# Recognition of a universal stress protein by a nanobody

Target, a universal stress protein: MYEHILVSSDGSDLAQAGVDHGLRLAKIHGSKVTAVTVTEPLGGQFAFASDLWSPSEGEIAAYDKNQAAIAKRILERIRQDAEATGVPIETIHVPWRTPANALVEIAEQCGCSLIVMSSHGRTGLSRAMLGSQTTQVVSTSKVPVLVVR

Starting binder, a 126-residue nanobody: QVQLVETGGGLVQPGGSLRLSCTASGFTISKYRLRWVRQAPGKGLEWLSGIIVDNGIKTYADSVKGRFTISRDNAKNTLYLQMNSLQPDDTAVYFCAAEDGLWYYRNGQPTHRDYWGQGTQVTVSS

Modelled complex:
Amino acid sequence: MYEHILVSSDGSDLAQAGVDHGLRLAKIHGSKVTAVTVTEPLGGQFAFASDLWSPSEGEIAAYDKNQAAIAKRILERIRQDAEATGVPIETIHVPWRTPANALVEIAEQCGCSLIVMSSHGRTGLSRAMLGSQTTQVVSTSKVPVLVVR
Amino acid sequence: QVQLVETGGGLVQPGGSLRLSCTASGFTISKYRLRWVRQAPGKGLEWLSGIIVDNGIKTYADSVKGRFTISRDNAKNTLYLQMNSLQPDDTAVYFCAAEDGLWYYRNGQPTHRDYWGQGTQVTVSS
């Protein structure tokens, strides 16, 4: 049980609690881990709303470069944590997606048996929690989801 | 069998318009990142426009913004490119392409799962 654990992180301290918990579970169960970070489309939710808004080629290239650098930093930190814990790990960066859809799809494609993610439900920063990525993962995942506070 | 087929190319005068179609078979286009790319004679591939999987947001290269419009019809499993105000430097082979919506980097290496049409020629000549 839990042979392959997916952990997600956006690089925040709140997400790190989920990563830490997932790595500890993987150590206990002898699991392998896939660490996933998802970077959203340029413009985020505003890009979703407007046929009149379109980024330039140069804006897209600069955004992609910046997001790749951020993703690399996030995933390298997790790789180092997994190495220190003795947990086998691979890392995945999914660009230009919303987190919930990407996480569920990666879990299926990689054959993950558990998704571990943090919750943003701690304070007023969580206004988006009602349509939140965590809720969407829980309601659409085909595998168990562990939400870490 | 997965296939993309472009149609709608042809010869047009400067200032004219064309609408390209790209019909998919063997997969459902709404689950894929869709894009139009062109290759002018003696040039490399130039990305033109795309639709993001999750929400259908449309993106455009500066070179075609305001002149070209990407759209899709999920019921017909077809991607479109409406091209207006065509000029001679728009002359190229136009390709549609679809990436698995789960396009990602594994251990820093891109996954490769692209489907490409064979292209349709657009020629803008006076």

Residues are numbered sequentially along each chain, not by an antibody scheme. All structures and effects on binding described here are computed, not measured.

## The site

In the starting model, the binder's CDR3 loop lies along the target strand running from Glu90 to Pro95. CDR2 meets the target's adjoining Trp96, Arg97 and Thr98, along with Asn101 in the helix that follows. Framework residues reach target Ser54, Ser56 and Ile60. Each trial mutates the best binder so far, called the template, and is compared with it.

## Trial 1: p.Asp54Ser + p.Arg106Leu + p.Asn107Gln

This mutant is expected to bind far less avidly than the template. Binder Asp54 and Arg106 form salt bridges with target Arg97 and Glu90, respectively, which neither serine nor leucine can replace. Binder Asn107 hydrogen-bonds to target Arg79 and Thr91. The mutant has no reliable pose, so lost charge pairing is only a plausible cause.

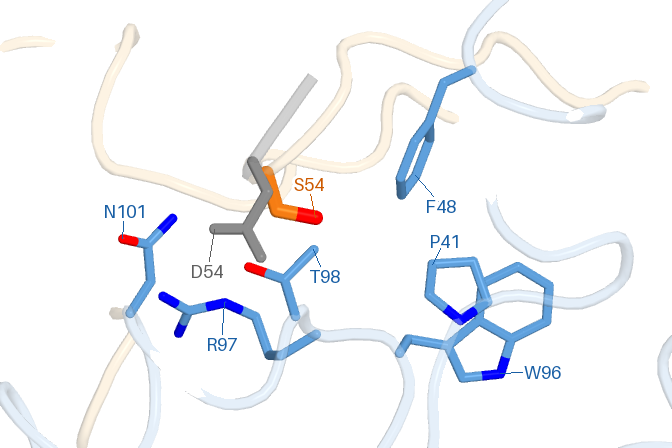
The p.Asp54Ser mutation overlaid on the template pose near target Arg97, Thr98 and Asn101, with the old side chain gray, the new one orange and target residues blue. Each close-up shows one of several predicted models, with close polar atoms joined by dashes; the discussion ignores those that don't recur across predictions.

## Trial 2: p.Ile52Leu + p.Arg106Tyr

With these mutations, the binder is predicted to bind less strongly. Leucine changes the branching of a side chain that rests against target Pro41 and Trp96, while tyrosine removes the charge facing target Glu90. The modelled complex is too uncertain to show which matters.

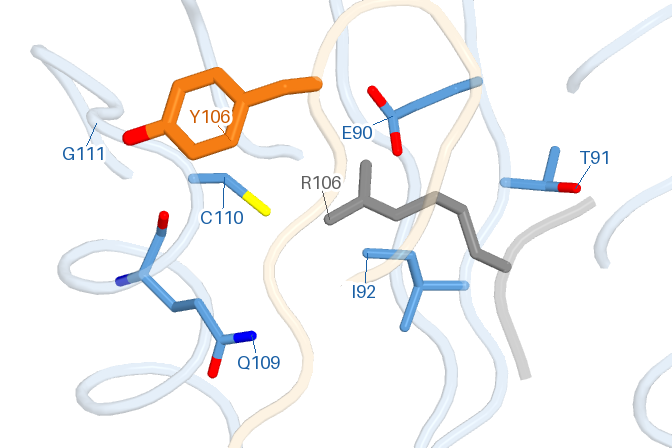
The p.Arg106Tyr mutation overlaid on the template pose near target Glu90 and Ile92.

## Trial 3: p.Asp54Ile + p.Lys58His + p.Tyr105Met

Predicted affinity for this variant falls steeply. Isoleucine cannot accept the hydrogen bonds that binder Asp54 receives from target Thr98 and Asn101, a likely cost. In the template, binder Tyr105 lies against target His93, whereas binder Lys58 only grazes the surface. The new residues cannot be placed with confidence.

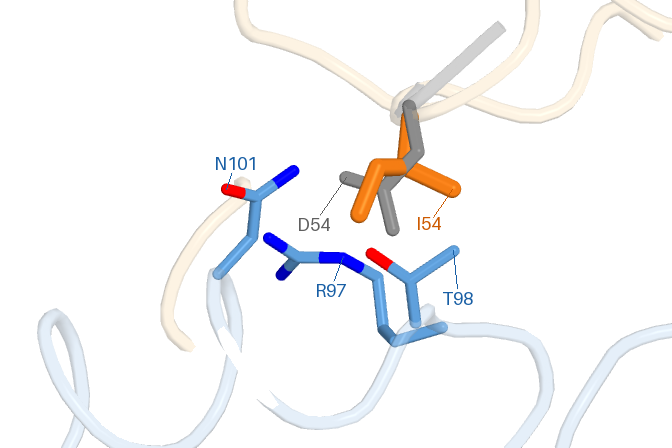
The p.Asp54Ile mutation overlaid on the template pose beside target Arg97, Thr98 and Asn101.

## Trial 4: p.Ile57Gln + p.Leu102Lys

The computed change in binding for this pair is a decrease. Binder Ile57 touches target Ala47 and Phe48, and binder Leu102 touches target Glu105 and Ile106. Polar replacements may suit these largely nonpolar contacts poorly, although no dependable pose confirms it.

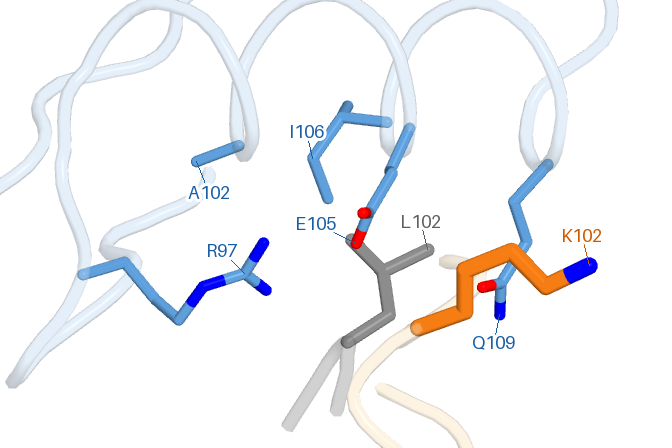
The p.Leu102Lys mutation overlaid on the template pose near target Arg97, Glu105 and Ile106.

## Trial 5: p.Ile52Glu + p.Tyr105Phe

This mutant is expected to bind more avidly than the template. Binder Glu52 stays against target Trp96 but gives up target Pro41. Binder Phe105 keeps the main-chain hydrogen bond to target His93, while its packing moves from that residue to target Pro95.

Elsewhere, binder Asn55 gains contact with target Pro41 and Ala47 and a hydrogen bond to the backbone of target Gly44, while binder Trp47 leaves target Ile60. The benefit may therefore be partly indirect, and neither mutation can be credited alone. Both enter the template.

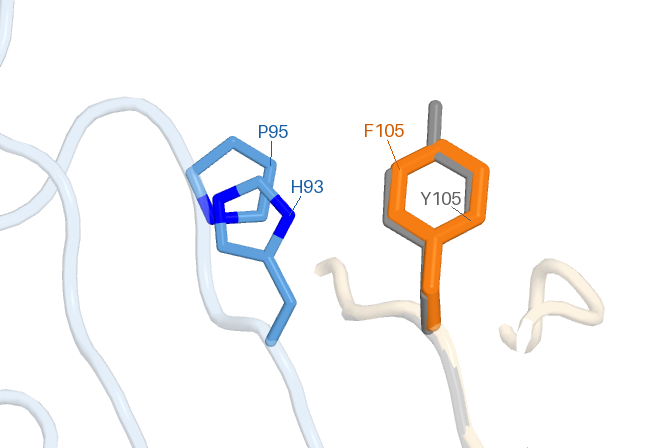
The p.Tyr105Phe mutation beside target His93 and Pro95.

## Trial 6: p.Leu102Asp + p.Tyr104His

Mutated in this way, the binder is predicted to bind much less strongly. Binder Leu102 and Tyr104 together cover a hydrophobic patch formed by target Ile92, Val94 and Ile106. Aspartate would be costly to bury there and might be repelled by target Glu105. This remains an inference, since the mutant finds no convincing pose.

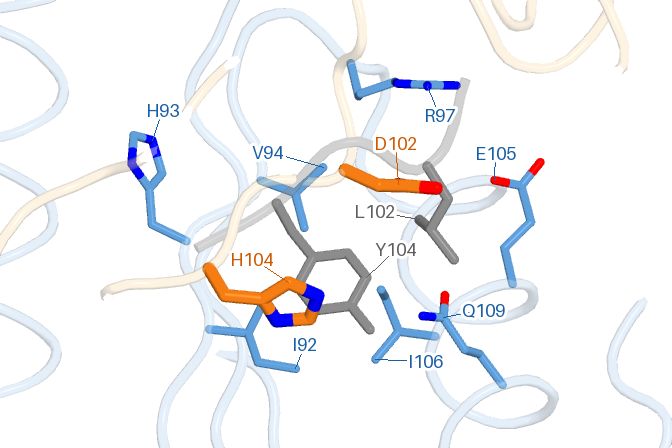
The p.Leu102Asp + p.Tyr104His mutations near target Ile92, Val94, Glu105 and Ile106.

## Trial 7: p.Glu52Asp + p.Asn55Pro + p.Thr59Ser

Predicted affinity for this variant drops sharply. Aspartate and serine trim the side chains that meet target Trp96 and Ile60, respectively. Proline cannot donate the hydrogen bond that binder Asn55 makes to target Gly44, and it may distort CDR2. The model leaves the new contacts unresolved.

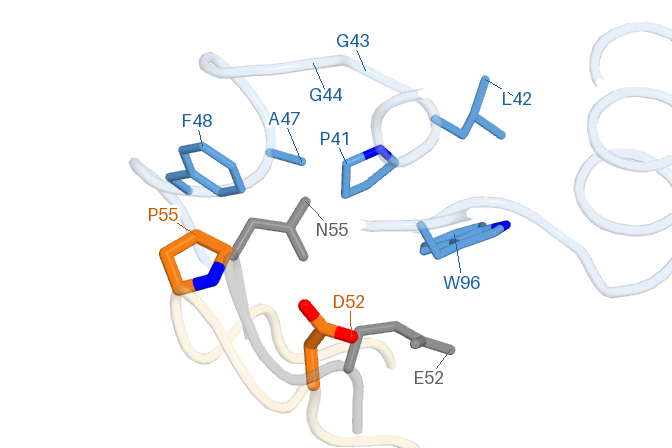
The p.Glu52Asp + p.Asn55Pro mutations near target Pro41, Gly44, Ala47 and Trp96.

## Trial 8: p.Asp54Asn + p.Gly101Asp

The computed effect of this pair is a large decrease in binding. Asparagine keeps the shape of binder Asp54 but lacks the charge that pairs with target Arg97. The backbone of binder Gly101 bonds to the same arginine, and an added side chain could disturb it. No trustworthy pose emerges, and the new carboxylate apparently cannot stand in for the old.

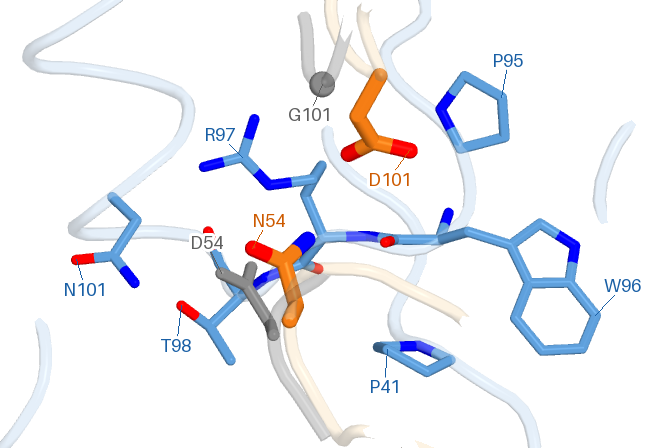
The p.Asp54Asn + p.Gly101Asp mutations overlaid on the template pose near target Trp96, Arg97 and Thr98.

## Trial 9: p.Ile57Tyr + p.Tyr104Arg + p.His112Arg

This mutant is expected to bind more avidly than the template. Binder Ile57 lies against target Pro55 and Trp96; its tyrosine replacement meets target Pro41, Ala47 and Trp96 and hydrogen-bonds to the backbone of target Leu42. Binder Arg104 keeps target Ile92 but trades target Val94 and Ile106 for a salt bridge with target Glu90. Binder residue 112 makes no consistent contact in either form.

The pose also shifts. Binder Trp103 now pairs its backbone with target His93, binder Phe105 pairs with target Thr91, and binder Leu102 covers the hydrophobic patch. Binder Asn55 loses the contacts it gained earlier. The new salt bridge may favor this arrangement, but its contribution is not isolated. All three mutations are carried forward.

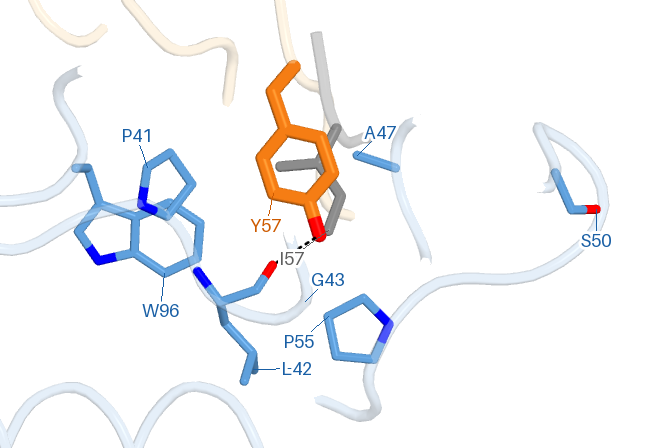
The p.Ile57Tyr mutation among target Pro41, Leu42, Ala47, Pro55 and Trp96.

## Trial 10: p.Trp103Tyr + p.Arg104Thr + p.Arg106Lys

With these mutations, the binder is predicted to bind far less strongly. Binder Tyr103 retains target Pro95 but loses the tryptophan's contacts with target Ala68 and His93. Binder Thr104 still touches target Ile92, while the salt bridge to target Glu90 passes to binder Lys106. Backbone bonds to target His93 and Thr91 disappear, suggesting that a relocated salt bridge cannot make up for lost strand pairing.

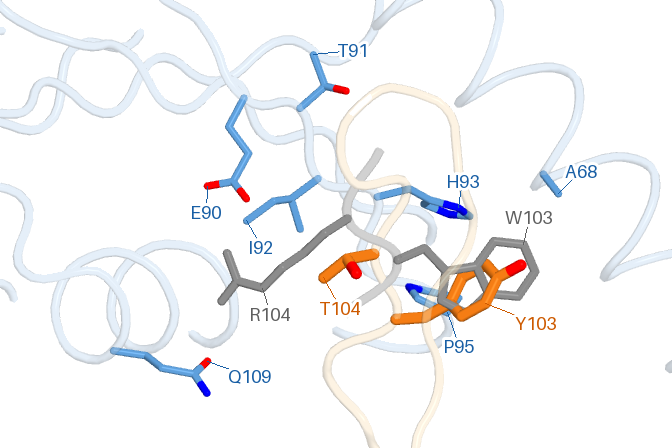
The p.Trp103Tyr + p.Arg104Thr mutations along target Glu90, Ile92, His93 and Pro95.

## Trial 11: p.Tyr57Leu + p.Arg104Met

Predicted affinity for this variant goes down. Binder Leu57 nestles among target Leu42, Ala47, Trp53, Pro55 and Trp96, and binder Met104 meets target Ile92 and Ile106. However, the tyrosine's hydrogen bond and the arginine's salt bridge are gone, as is the backbone bond from binder Trp103 to target His93. Nonpolar packing and renewed hydrogen bonding by binder Asn55 seem insufficient compensation.

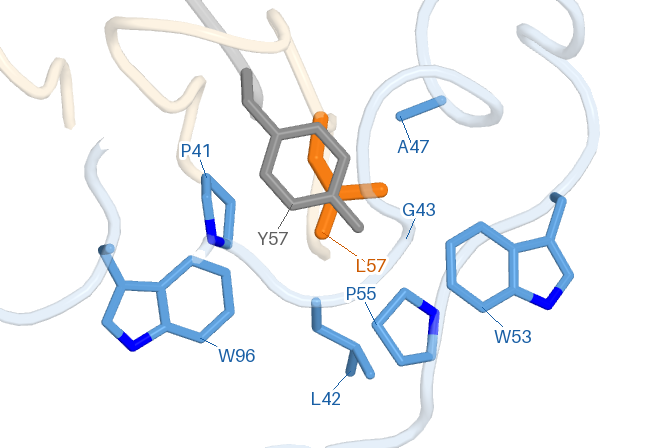
The p.Tyr57Leu mutation among target Leu42, Ala47, Trp53, Pro55 and Trp96.

## Trial 12: p.Asp54Glu + p.Leu102Asp + p.Trp103Ser

The computed change in binding for this combination is a large decrease. Glutamate may be too long for the hydrogen bonds of binder Asp54, aspartate brings charge to the hydrophobic patch, and serine removes the ring lying against target Ala68, His93 and Pro95. Any of these could explain the result, and no credible pose distinguishes them.

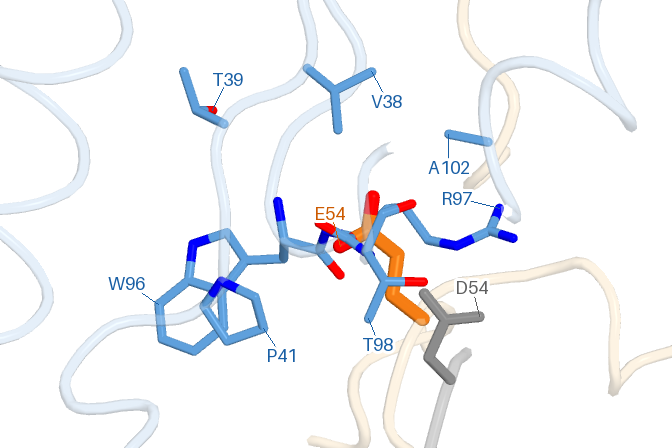
The p.Asp54Glu mutation overlaid on the template pose near target Trp96, Arg97 and Thr98.

## Trial 13: p.Phe105Tyr

This mutant is expected to bind more avidly than the template. Binder Tyr105 keeps the phenylalanine's contact with target Leu75 and its backbone bond to target Thr91, and also reaches target Lys72. Binder Arg33 gains target Pro95, while binder Asp54 loses some packing but keeps its polar bonds.

The added hydroxyl may suit the polar surroundings of the lysine. This reverses a mutation from trial 5, but the ring now faces a target helix, a different setting from before. Tyrosine enters the template.

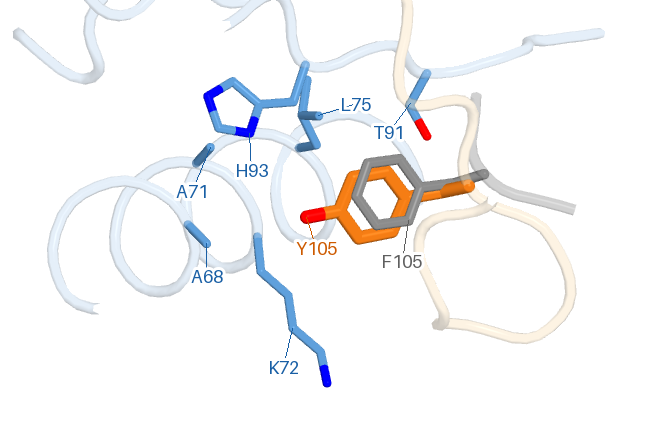
The p.Phe105Tyr mutation beside target Lys72, Leu75 and Thr91.

## Trial 14: p.Thr59Gly + p.Leu102Phe

Given this pair of mutations, the binder is predicted to bind much less strongly. Glycine loses the contact between binder Thr59 and target Ile60 and only brushes target Ser54. Binder Phe102 meets the same target residues as leucine: Ile92, Val94 and Ile106. These modest contact changes do not explain so large a loss.

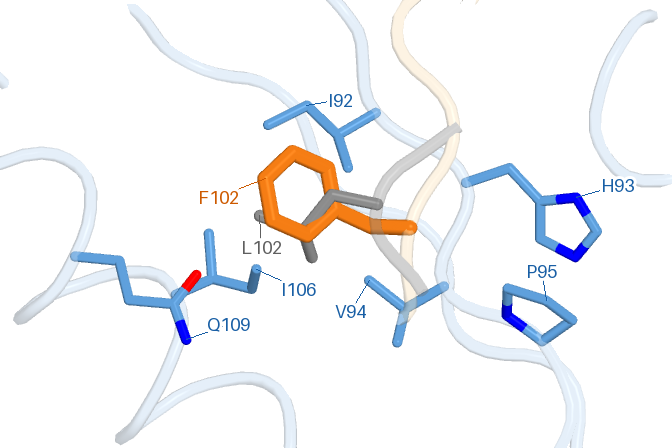
The p.Leu102Phe mutation against target Ile92, Val94 and Ile106.

## Trial 15: p.Tyr57Ile + p.Arg104Tyr

Predicted affinity for this variant falls steeply. Binder Ile57 touches target Ala47, Trp53 and Pro55 as well as Trp96. Binder Tyr104 covers the hydrophobic patch and hydrogen-bonds to target Gln109, but the arginine's bridge to target Glu90 is lost. The pose shifts, and binder Arg33 leaves target Pro95 and Trp96. Because binder Arg112 remains, the gain in trial 9 probably depends on position 57, position 104 or both.

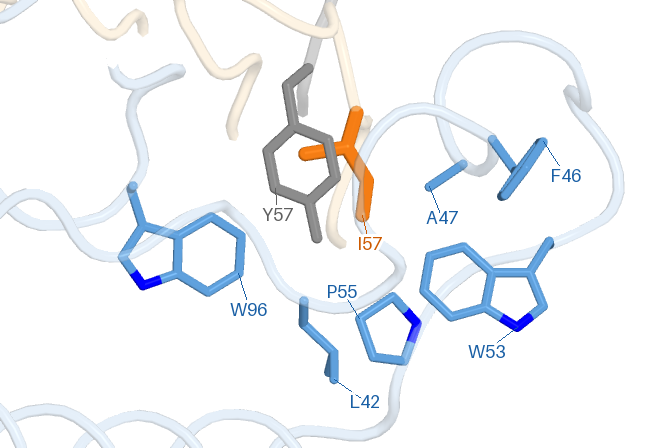
The p.Tyr57Ile mutation near target Ala47, Trp53, Pro55 and Trp96.

## Trial 16: p.Arg33Phe + p.Asp54Gln

The computed effect of this pair is a large decrease in binding. Phenylalanine puts a rigid ring where the flexible binder Arg33, in CDR1, lies against target Pro95 and Trp96. Glutamine lengthens and neutralizes the partner of target Arg97. With the pose uncertain, either could be responsible.

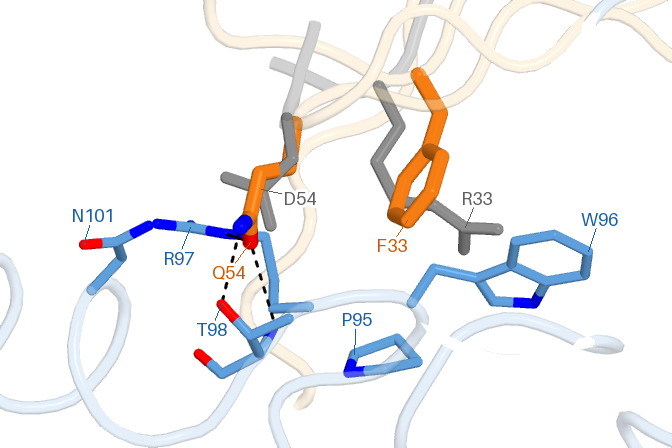
The p.Arg33Phe + p.Asp54Gln mutations near target Pro95, Trp96, Arg97 and Thr98.

## Trial 17: p.Asp54Ser

This mutant is expected to bind far less avidly than the template. Binder Ser54 touches only target Pro41, losing the salt bridge to target Arg97 and the hydrogen bonds to target Thr98 and Asn101. The pose shifts, and new salt bridges from binder Lys31 and Arg33 to target Glu105 and Asp64, respectively, do not compensate. As a single mutation, this isolates the importance of the aspartate.

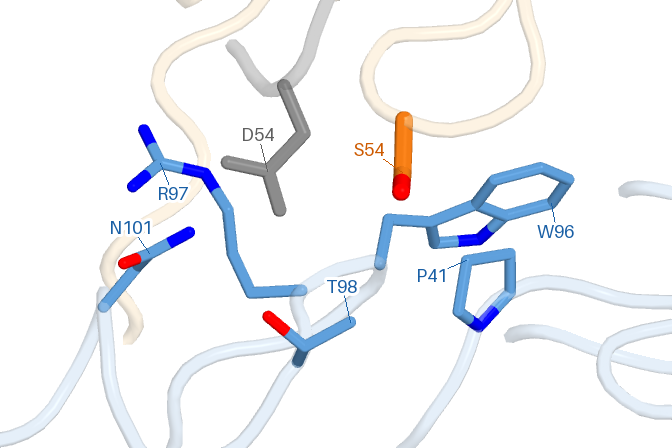
The p.Asp54Ser mutation near target Pro41, Arg97, Thr98 and Asn101.

## The resulting design

The best design is that of trial 13, which differs from the start by p.Ile52Glu + p.Ile57Tyr + p.Tyr104Arg + p.His112Arg. Its interface is modelled with confidence, and its predicted binding is far better than that of the starting nanobody.

Final binder: QVQLVETGGGLVQPGGSLRLSCTASGFTISKYRLRWVRQAPGKGLEWLSGIEVDNGYKTYADSVKGRFTISRDNAKNTLYLQMNSLQPDDTAVYFCAAEDGLWRYRNGQPTRRDYWGQGTQVTVSS

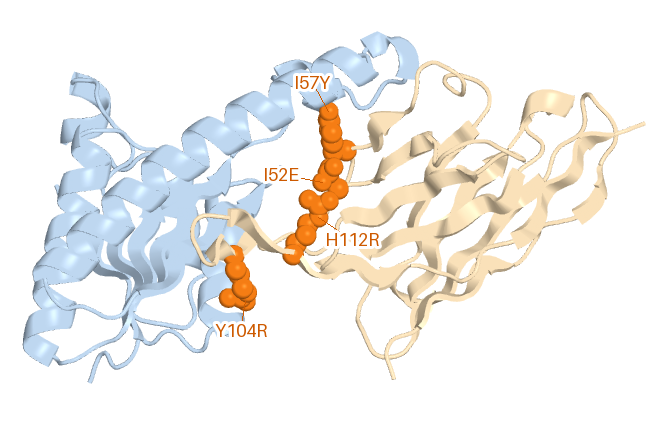
The final complex, with the target pale blue, the binder pale orange and side chains that differ from the start as orange spheres.

## What the target wants from a binder

The predictions most clearly favor aspartate at binder position 54, where a short, charged side chain engages target Arg97, Thr98 and Asn101 together. Every variant that replaces it fares far worse, although only serine is tested alone. Nearby, the preferred design gathers binder Arg33, Glu52 and Tyr57 around target Trp96 and rests binder Thr59 on target Ile60. Their separate contributions remain unknown.

In CDR3, the predictions favor backbone pairing with target Thr91 and His93, supported by side chains matched to their surroundings. These are leucine at binder position 102 on the hydrophobic patch, tryptophan at 103 against target His93 and Pro95, arginine at 104 opposite target Glu90, and tyrosine at 105 against target Lys72 and Leu75. Binder Arg112 has no demonstrated role.

The changes to avoid, judging mostly from combined mutations, are replacing binder Asp54, placing charge at binder position 102, shrinking binder Trp103, and introducing proline at 55 or glycine at 59. Broader nonpolar contact at binder positions 57 and 104 does not improve predicted binding when it comes at the expense of the salt bridge to target Glu90.